Scientist: The target is a helix-turn-helix domain-containing protein, possibly just one domain of it. Such domains are best known for binding DNA. The binder is a nanobody, numbered sequentially along the chain shown.
Target sequence: MTTTDQARPFRLVLTVEEAADRLGIGRTLMYALVSAGEVESVRIGRLRRVPTDALDDYVLRLRTLGGAA
Starting nanobody: QVQLVESGGGLVQPGGSLRLSCAASGSSVKLGTVGWYRQAPGEQRESVASMAAFVPPKYADSVKGRFTISRDNAKNTVALQMNSLKPEDTAVYYCHAISFSGGRRNDYWGQGTQVTVSS

A model of the two together, with the target as the first chain:
Amino acid sequence: MTTTDQARPFRLVLTVEEAADRLGIGRTLMYALVSAGEVESVRIGRLRRVPTDALDDYVLRLRTLGGAA
Amino acid sequence: QVQLVESGGGLVQPGGSLRLSCAASGSSVKLGTVGWYRQAPGEQRESVASMAAFVPPKYADSVKGRFTISRDNAKNTVALQMNSLKPEDTAVYYCHAISFSGGRRNDYWGQGTQVTVSS
Repeated sequence: MTTTDQARPFRLVLTVEEAADRLGIGRTLMYALVSAGEVESVRIGRLRRVPTDALDDYVLRLRTLGGAA
Repeated sequence: QVQLVESGGGLVQPGGSLRLSCAASGSSVKLGTVGWYRQAPGEQRESVASMAAFVPPKYADSVKGRFTISRDNAKNTVALQMNSLKPEDTAVYYCHAISFSGGRRNDYWGQGTQVTVSS
């Protein structure tokens, strides 16, 4: 039984708002991060989406010097 | 594609200063985190300084208080002011930038510029 797993679909990409919620920050700051080129985003048609692994990459870069790791 | 070109390296006496500059050219790709690395002979390349939006710049312990990274987004340039230089700072210095154009992370590196600190 996986009732809690059925509450949220698994997605490869997130809305900017969902990405902000995942990081625990506000939407305005997430938009600023995407606009500044700090968090990866893609377009699907007119929709902007944040790949889920882009958030992991961003957190890693916050924890390390240089970001190359 | 983005091209990074360093300048400002050279020979300087201990205690002197140099200012490295890195110009980014090519397509209008948005660059995120930018920084400087260095590699001395026989050593692994190490991060010296990095700069990302909305967080303080970061520095290697060996250069804190002596080096300052800065960025001019209007000119699309990155700089490293190096003061109080020591022989240990002798290395090839590389400009580095991260871009997410094309839906994936790209790391861009310059060709390097030699900094030699010697009497």
Where does the starting design sit?

Colleague: On a surface built from two helical stretches and the loops beside them. In CDR2, F54 rests against target L29, A32 and L33, A53 meets E38, and the K58 side chain hydrogen-bonds to the backbone of R61, L62 and T64. In CDR1, K30 covers S35 to G37, while T33 hydrogen-bonds to E38 and R61. In CDR3, F100 lies on E40 and R61, and R105 forms a salt bridge with D57. All of this is modelled: the structures are computed, and every verdict on binding comes from calculation, not from an experiment.

Scientist: Take this design as the parent. The first variant carries Y59I in CDR2 and I98P in CDR3. Y59 only grazes target L65, and I98 sits on G67. What happens?

Colleague: The predicted effect is strongly positive, so this variant becomes the parent. The binder shifts on the target: P98 now lies against T64, I59 has no steady contact, and S50 and V55 gain contact with L65 and L62. T33 gives up its hydrogen bond to E38, and framework Y37 lets go of A68. These modest trades don't explain so large a gain, and the two substitutions can't be separated.

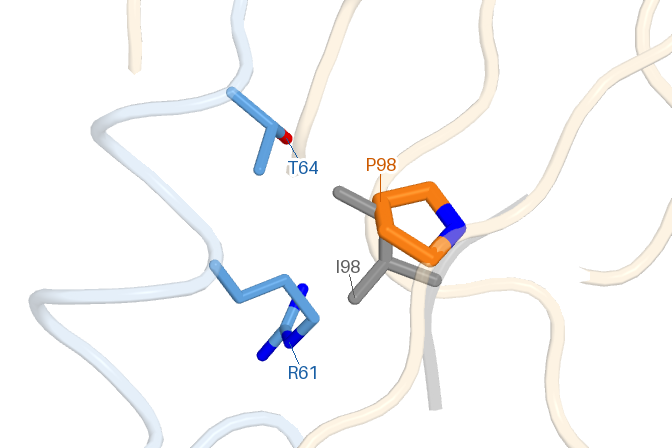
Close-up of I98P, with the old side chain in gray, the new one in orange and target residues R61 and T64 in blue. Dashes in these pictures mark polar contacts in a single prediction; the text counts only contacts that most of the models share.

Scientist: Next, L31V in CDR1 with P98I in CDR3. L31 lightly touches target E38, and P98 rests on T64.

Colleague: Strongly negative, by prediction; the parent stays. The model no longer places the binder with confidence, so there are no new contacts to read. P98I undoes half of the previous change, which may matter, but L31V comes with it and the blame can't be assigned.

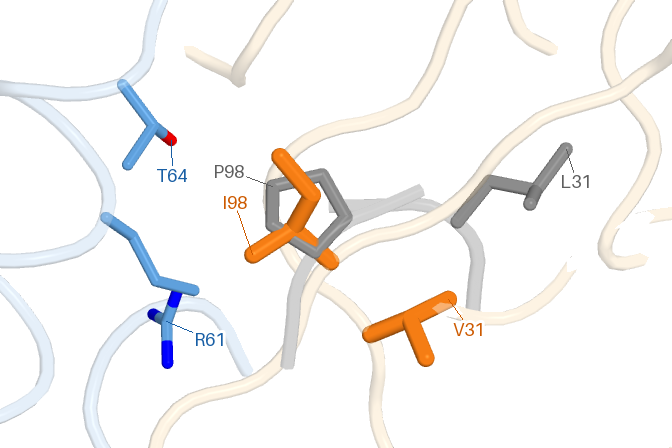
Close-up of P98I and L31V, with target residues R61 and T64 drawn.

Scientist: And L31V with S99N, a CDR3 substitution? S99 has no steady contact with the target, and L31 has only that light touch on E38.

Colleague: Again the predicted effect is strongly negative, and the parent is unchanged. Confidence in the binder's placement is lost. Neither old side chain does much at the interface, so the contacts don't explain the size of the drop.

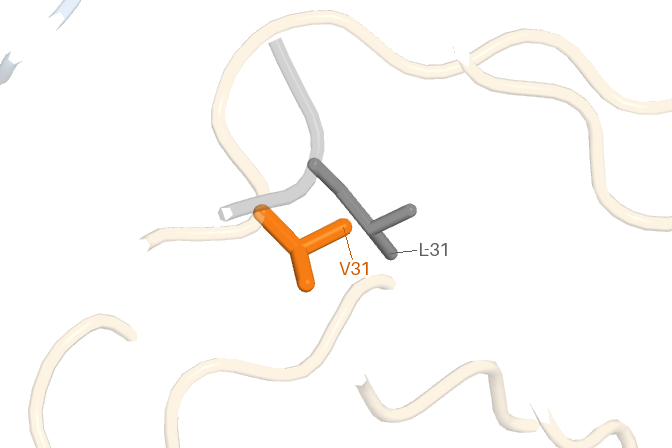
Close-up of L31V, with no target residue close enough to be drawn.

Scientist: Now T33S in CDR1 and S101P in CDR3. T33 hydrogen-bonds to target R61 and lies against R61 and L65. S101 just reaches D57.

Colleague: This pair isn't carried forward: its predicted effect is strongly negative, with no dependable placement. Serine keeps threonine's hydroxyl but lacks its methyl group, so weaker contact with R61 and L65 is a plausible part of the loss. S101P could equally be responsible.

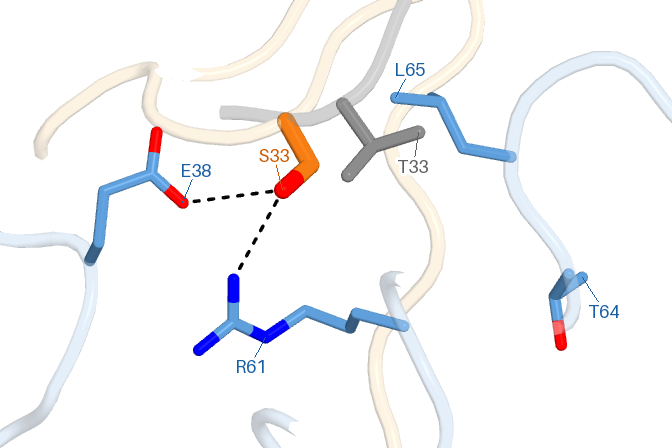
Close-up of T33S, with target residues E38, R61, T64 and L65 drawn.

Scientist: What about K58Y in CDR2 with R105P in CDR3? K58 covers target L65 and G66, and the R105 side chain hydrogen-bonds to the backbone of A69.

Colleague: The parent holds, because the predicted effect is strongly negative. Here the new contacts can be read. Y58 keeps G66 but loses L65, and P105 touches nothing steadily. K30 gains a hydrogen bond to the backbone of S35, and A53 gains one from its own backbone to E38, yet S50 loses L65. A likely factor is that proline has no polar side chain to replace arginine's hydrogen bond.

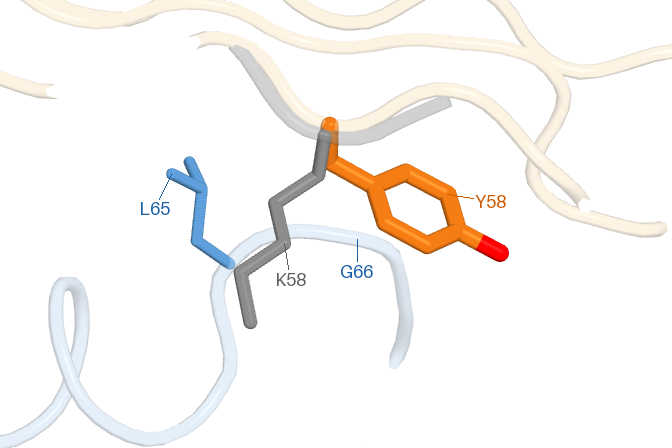
Close-up of K58Y, with target residues L65 and G66 drawn.

Scientist: Then A52E in CDR2 and G103A in CDR3. A52 brushes target L62 and L65, while the backbone of G103 hydrogen-bonds to D57.

Colleague: Strongly negative in the prediction, with no reliable placement, so the parent remains. Glutamate would bring a negative charge towards two leucines, which is probably unfavorable. G103A may contribute too.

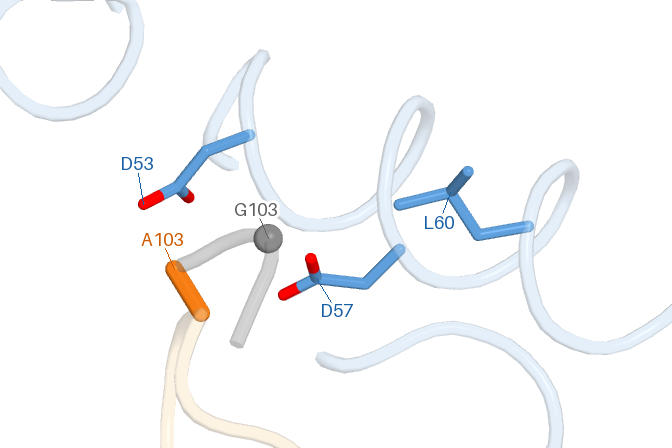
Close-up of G103A, with target residues D53, D57 and L60 drawn.

Scientist: L31K and S50Y come next. L31, in CDR1, has its slight contact with target E38. S50, in CDR2, rests on L65, and its side chain hydrogen-bonds to the backbone of G66.

Colleague: The model can't settle on a placement, and the predicted effect is strongly negative. The parent stays. Tyrosine is far larger than serine, so crowding against L65 and G66 is one possible cause, though L31K is not ruled out.

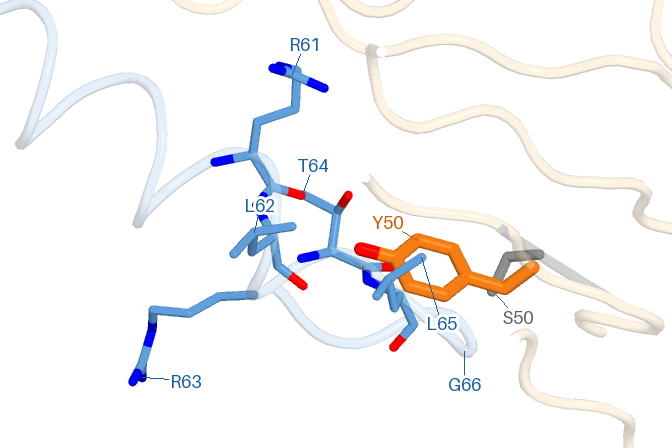
Close-up of S50Y, with target residues R61 through G66 drawn.

Scientist: How does A53S in CDR2 with P98R in CDR3 fare? A53 sits against target E38 and P98 against T64.

Colleague: Poorly: the predicted effect is strongly negative, the placement is uncertain, and the parent is kept. Arginine adds a positive charge near a stretch that already holds target R61 and R63, so repulsion may play a part. The contribution of A53S is unknown.

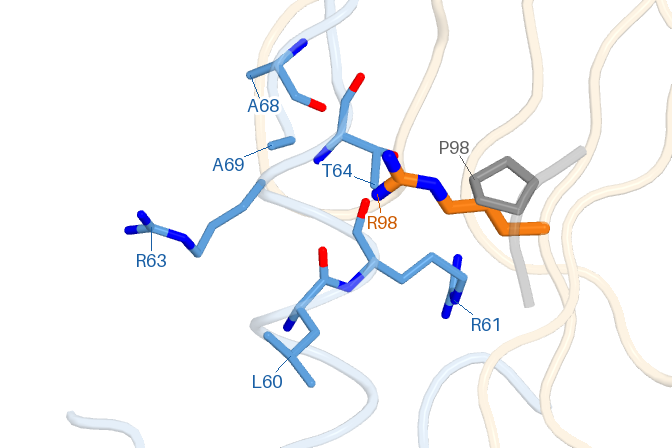
Close-up of P98R, with target residues L60, R61, R63, T64, A68 and A69 drawn.

Scientist: Staying in CDR3, P98T and F100Y. P98 has T64, and F100 spreads over target D57, L60, R61 and T64.

Colleague: Both substitutions are small, yet together their predicted effect is strongly negative and the placement is lost. The parent doesn't change. Tyrosine keeps the aromatic ring but adds a polar hydroxyl, which may suit the surface around L60 less well. P98T may matter as much.

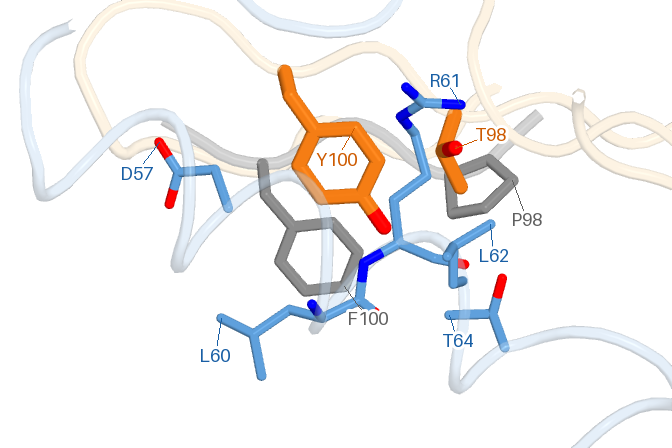
Close-up of F100Y and P98T, with target residues D57, L60, R61, L62 and T64 drawn.

Scientist: Two CDR2 substitutions now, A52L and K58R. A52 brushes target L62 and L65; K58 covers L65 and G66.

Colleague: The prediction is strongly negative, without a trustworthy placement, and the parent stands. Leucine is hydrophobic, like its neighbors on the target, and arginine keeps lysine's positive charge. Simple polarity therefore doesn't account for the loss, and the contacts leave it unexplained.

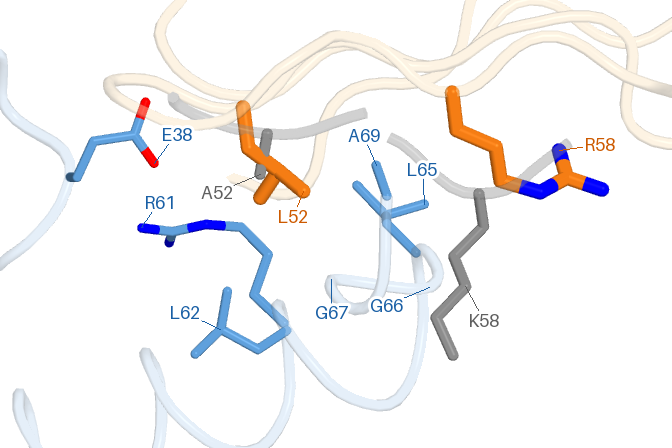
Close-up of K58R and A52L, with target residues E38, R61, L62, L65, G66, G67 and A69 drawn.

Scientist: M51W in CDR2 with G103M in CDR3? M51 touches target L65 slightly, and the G103 backbone holds its hydrogen bond to D57.

Colleague: Another strongly negative predicted effect, another unsure placement, and no change of parent. Both new side chains are larger than the old ones, so crowding is a reasonable guess, at either position or both.

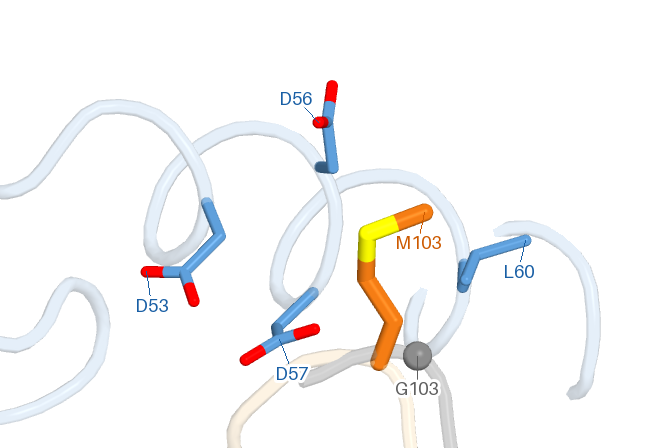
Close-up of G103M, with target residues D53, D56, D57 and L60 drawn.

Scientist: A52F in CDR2, together with P98I in CDR3. The old A52 has little more than a brush with target L62 and L65, and P98 rests on T64.

Colleague: The predicted effect is strongly negative, and the parent is retained. The binder isn't placed confidently. Phenylalanine is hydrophobic but bulky and rigid, so it may fit badly beside the leucines; P98I is a second possible cause.

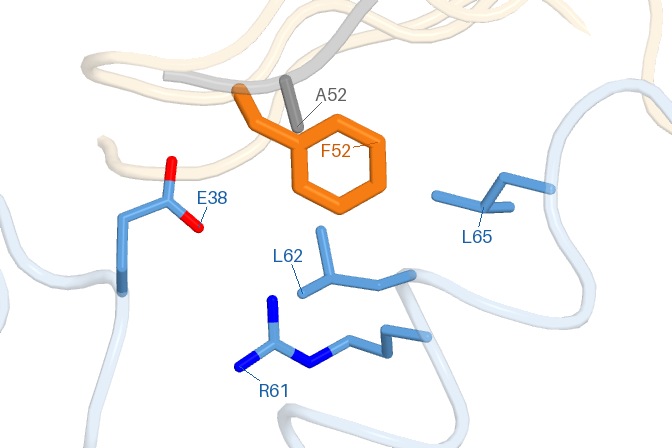
Close-up of A52F, with target residues E38, R61, L62 and L65 drawn.

Scientist: Keep P98I, but put methionine at position 52: A52M with P98I. The old contacts are the same, A52 lightly on target L62 and L65, P98 on T64.

Colleague: Now the predicted effect is clearly positive, and this variant becomes the parent. The binder shifts again. M52 reaches E38, Y58, R61, L62 and L65, while I98 rests on R61. T33 gains hydrogen bonds to E38 from both its backbone and its side chain, and the S50 side chain bonds to the backbone of L65 instead of G66. T33 no longer rests on R61, and F100 leaves L60. Only position 52 separates this variant from the previous one, so methionine is favored over phenylalanine here, probably because its chain is slimmer and more flexible.

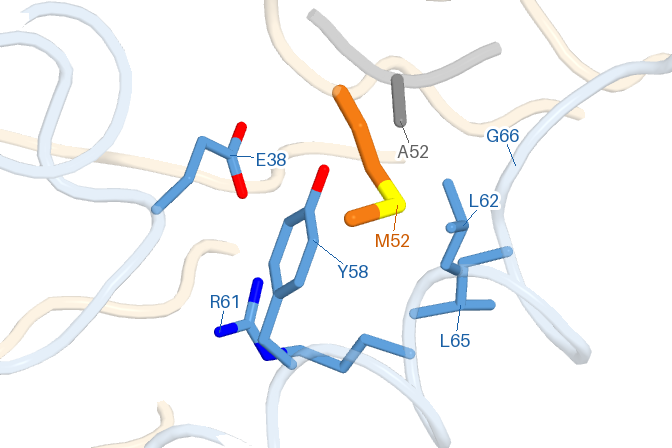
Close-up of A52M, with target residues E38, Y58, R61, L62, L65 and G66 drawn.

Scientist: On this new parent, S50R in CDR2 and R104F in CDR3. S50 lies on target L65 and hydrogen-bonds to its backbone. R104 has a slight contact with E40.

Colleague: Strongly negative, as predicted, so the parent stays. R50 still lies on L65 but loses the hydrogen bond, and F104 has no steady contact. T33 loses L65, and P56 loses both its backbone hydrogen bond to G67 and its contact there. The longer arginine may push CDR2 out of place, though R104F also removes a positive charge near acidic E40.

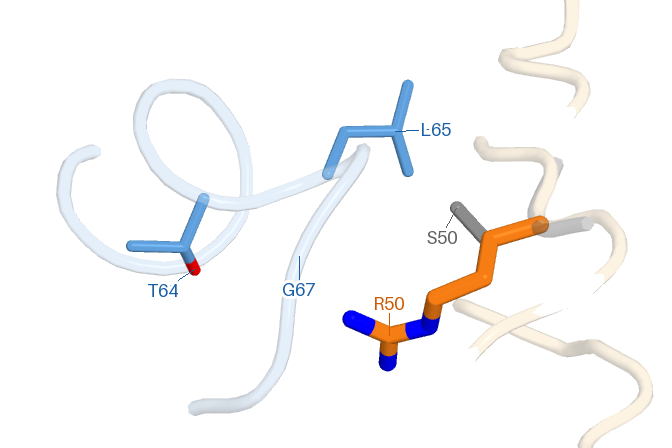
Close-up of S50R, with target residues T64, L65 and G67 drawn.

Scientist: L31V and S99N return, this time on the current parent. L31 now grazes target A36, and S99 still touches nothing steadily.

Colleague: This time the predicted effect is positive, and the variant becomes the parent. V31 grazes A36 just as leucine does, N99 has no steady contact, and I98 even loses R61. The contacts don't explain the gain. The same pair is strongly negative on the earlier parent, so its value depends on the surrounding design.

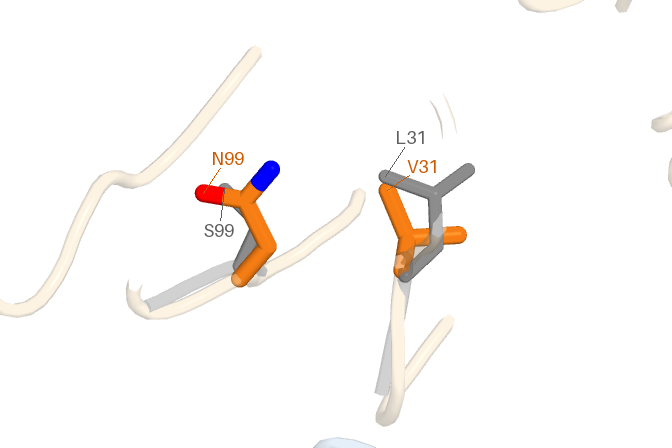
Close-up of L31V and S99N, with no target residue close enough to be drawn.

Scientist: M52Q in CDR2 with R105Q in CDR3. M52 covers target E38, Y58, R61, L62 and L65. R105 has a salt bridge with D57, although it also sits near the like-charged R61.

Colleague: The confident placement disappears and the predicted effect is strongly negative, leaving the parent as it is. Glutamine is uncharged, so it can't keep the salt bridge to D57, and it is more polar than methionine beside the leucines. Either loss could matter.

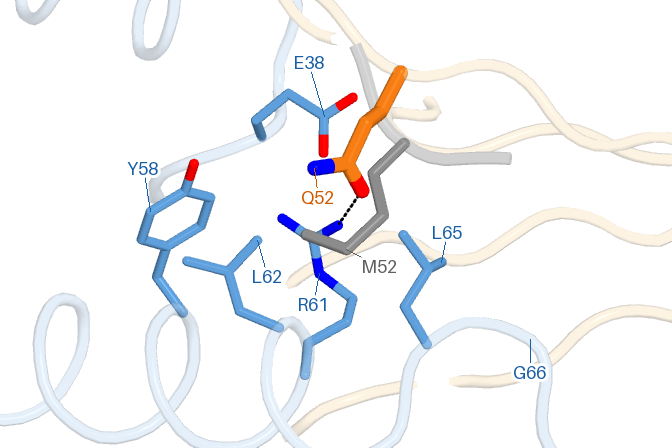
Close-up of M52Q, with target residues E38, Y58, R61, L62, L65 and G66 drawn.

Scientist: And G32L in CDR1 with P56S in CDR2? G32 lightly touches target A36, G37 and E38. P56 rests on G67 and shares a backbone-to-backbone hydrogen bond with it.

Colleague: Strongly negative in the prediction; the parent is kept. L32 only grazes R61, and S56 only grazes L65, so the G67 contacts are gone. T33 loses both hydrogen bonds to E38, and K58 loses the one to the backbone of T64. Leucine's bulk right beside T33 may disturb CDR1, but P56S is changed at the same time.

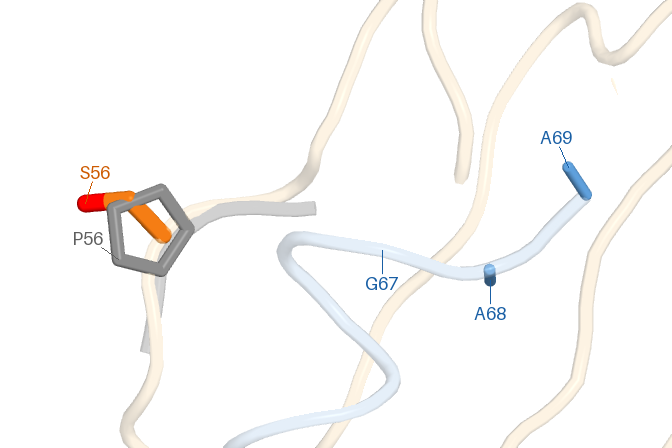
Close-up of P56S, with target residues G67, A68 and A69 drawn.

Scientist: Which design stands at the end?

Colleague: The parent that carries L31V and S99N. Relative to the start it has L31V, A52M, Y59I and S99N, with position 98 back to isoleucine. Its predicted improvement over the start is large.
Final nanobody: QVQLVESGGGLVQPGGSLRLSCAASGSSVKVGTVGWYRQAPGEQRESVASMMAFVPPKIADSVKGRFTISRDNAKNTVALQMNSLKPEDTAVYYCHAINFSGGRRNDYWGQGTQVTVSS

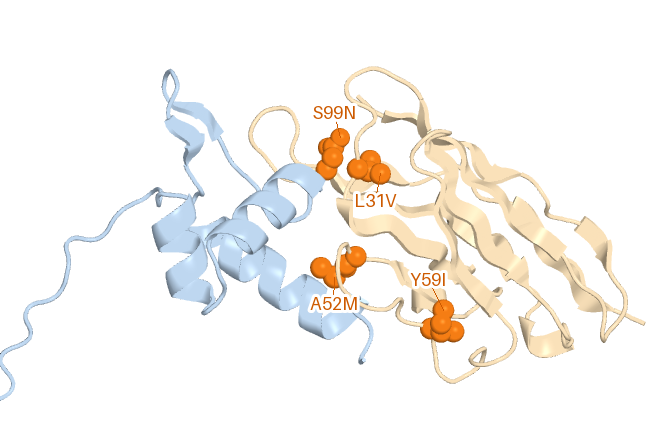
The whole final complex, with the target in pale blue, the binder in pale orange and the side chains that differ from the start as orange spheres.

Scientist: What does this target want from a binder?

Colleague: The predictions favor a CDR2 that fits closely over the target's L62 to G67 stretch. Position 52 does best with a flexible hydrophobic side chain: methionine wins, while phenylalanine loses with the same partner. Glutamate, leucine and glutamine also lose there, but each alongside another change. Position 50 favors small, polar serine, which bonds to the backbone of L65; tyrosine and arginine both sit in losing pairs. P56 on G67 and K58 near T64 to G66 look worth keeping, with the same caution. F54, against L29, A32 and L33, is never varied, so its importance is only suggested by its contacts.

In CDR1, T33 links to E38 and R61, and K30 bonds to the backbone of S35. The one change at T33, to serine, loses in company. In CDR3, an aromatic F100 covers G37 to E40 and R61, and a positive R105 pairs with D57. Proline and glutamine at 105 both lose, again in pairs. G103 is best left as glycine, since alanine and methionine both appear in losing variants.

Avoid, then, bulk at positions 50 and 103, and polar or acidic groups at 52. Position 98 has no fixed rule: proline and isoleucine each appear in winning designs, depending on what surrounds them. L31V with S99N teaches the same lesson, so a substitution that fails on one parent can deserve another look once the binder has shifted.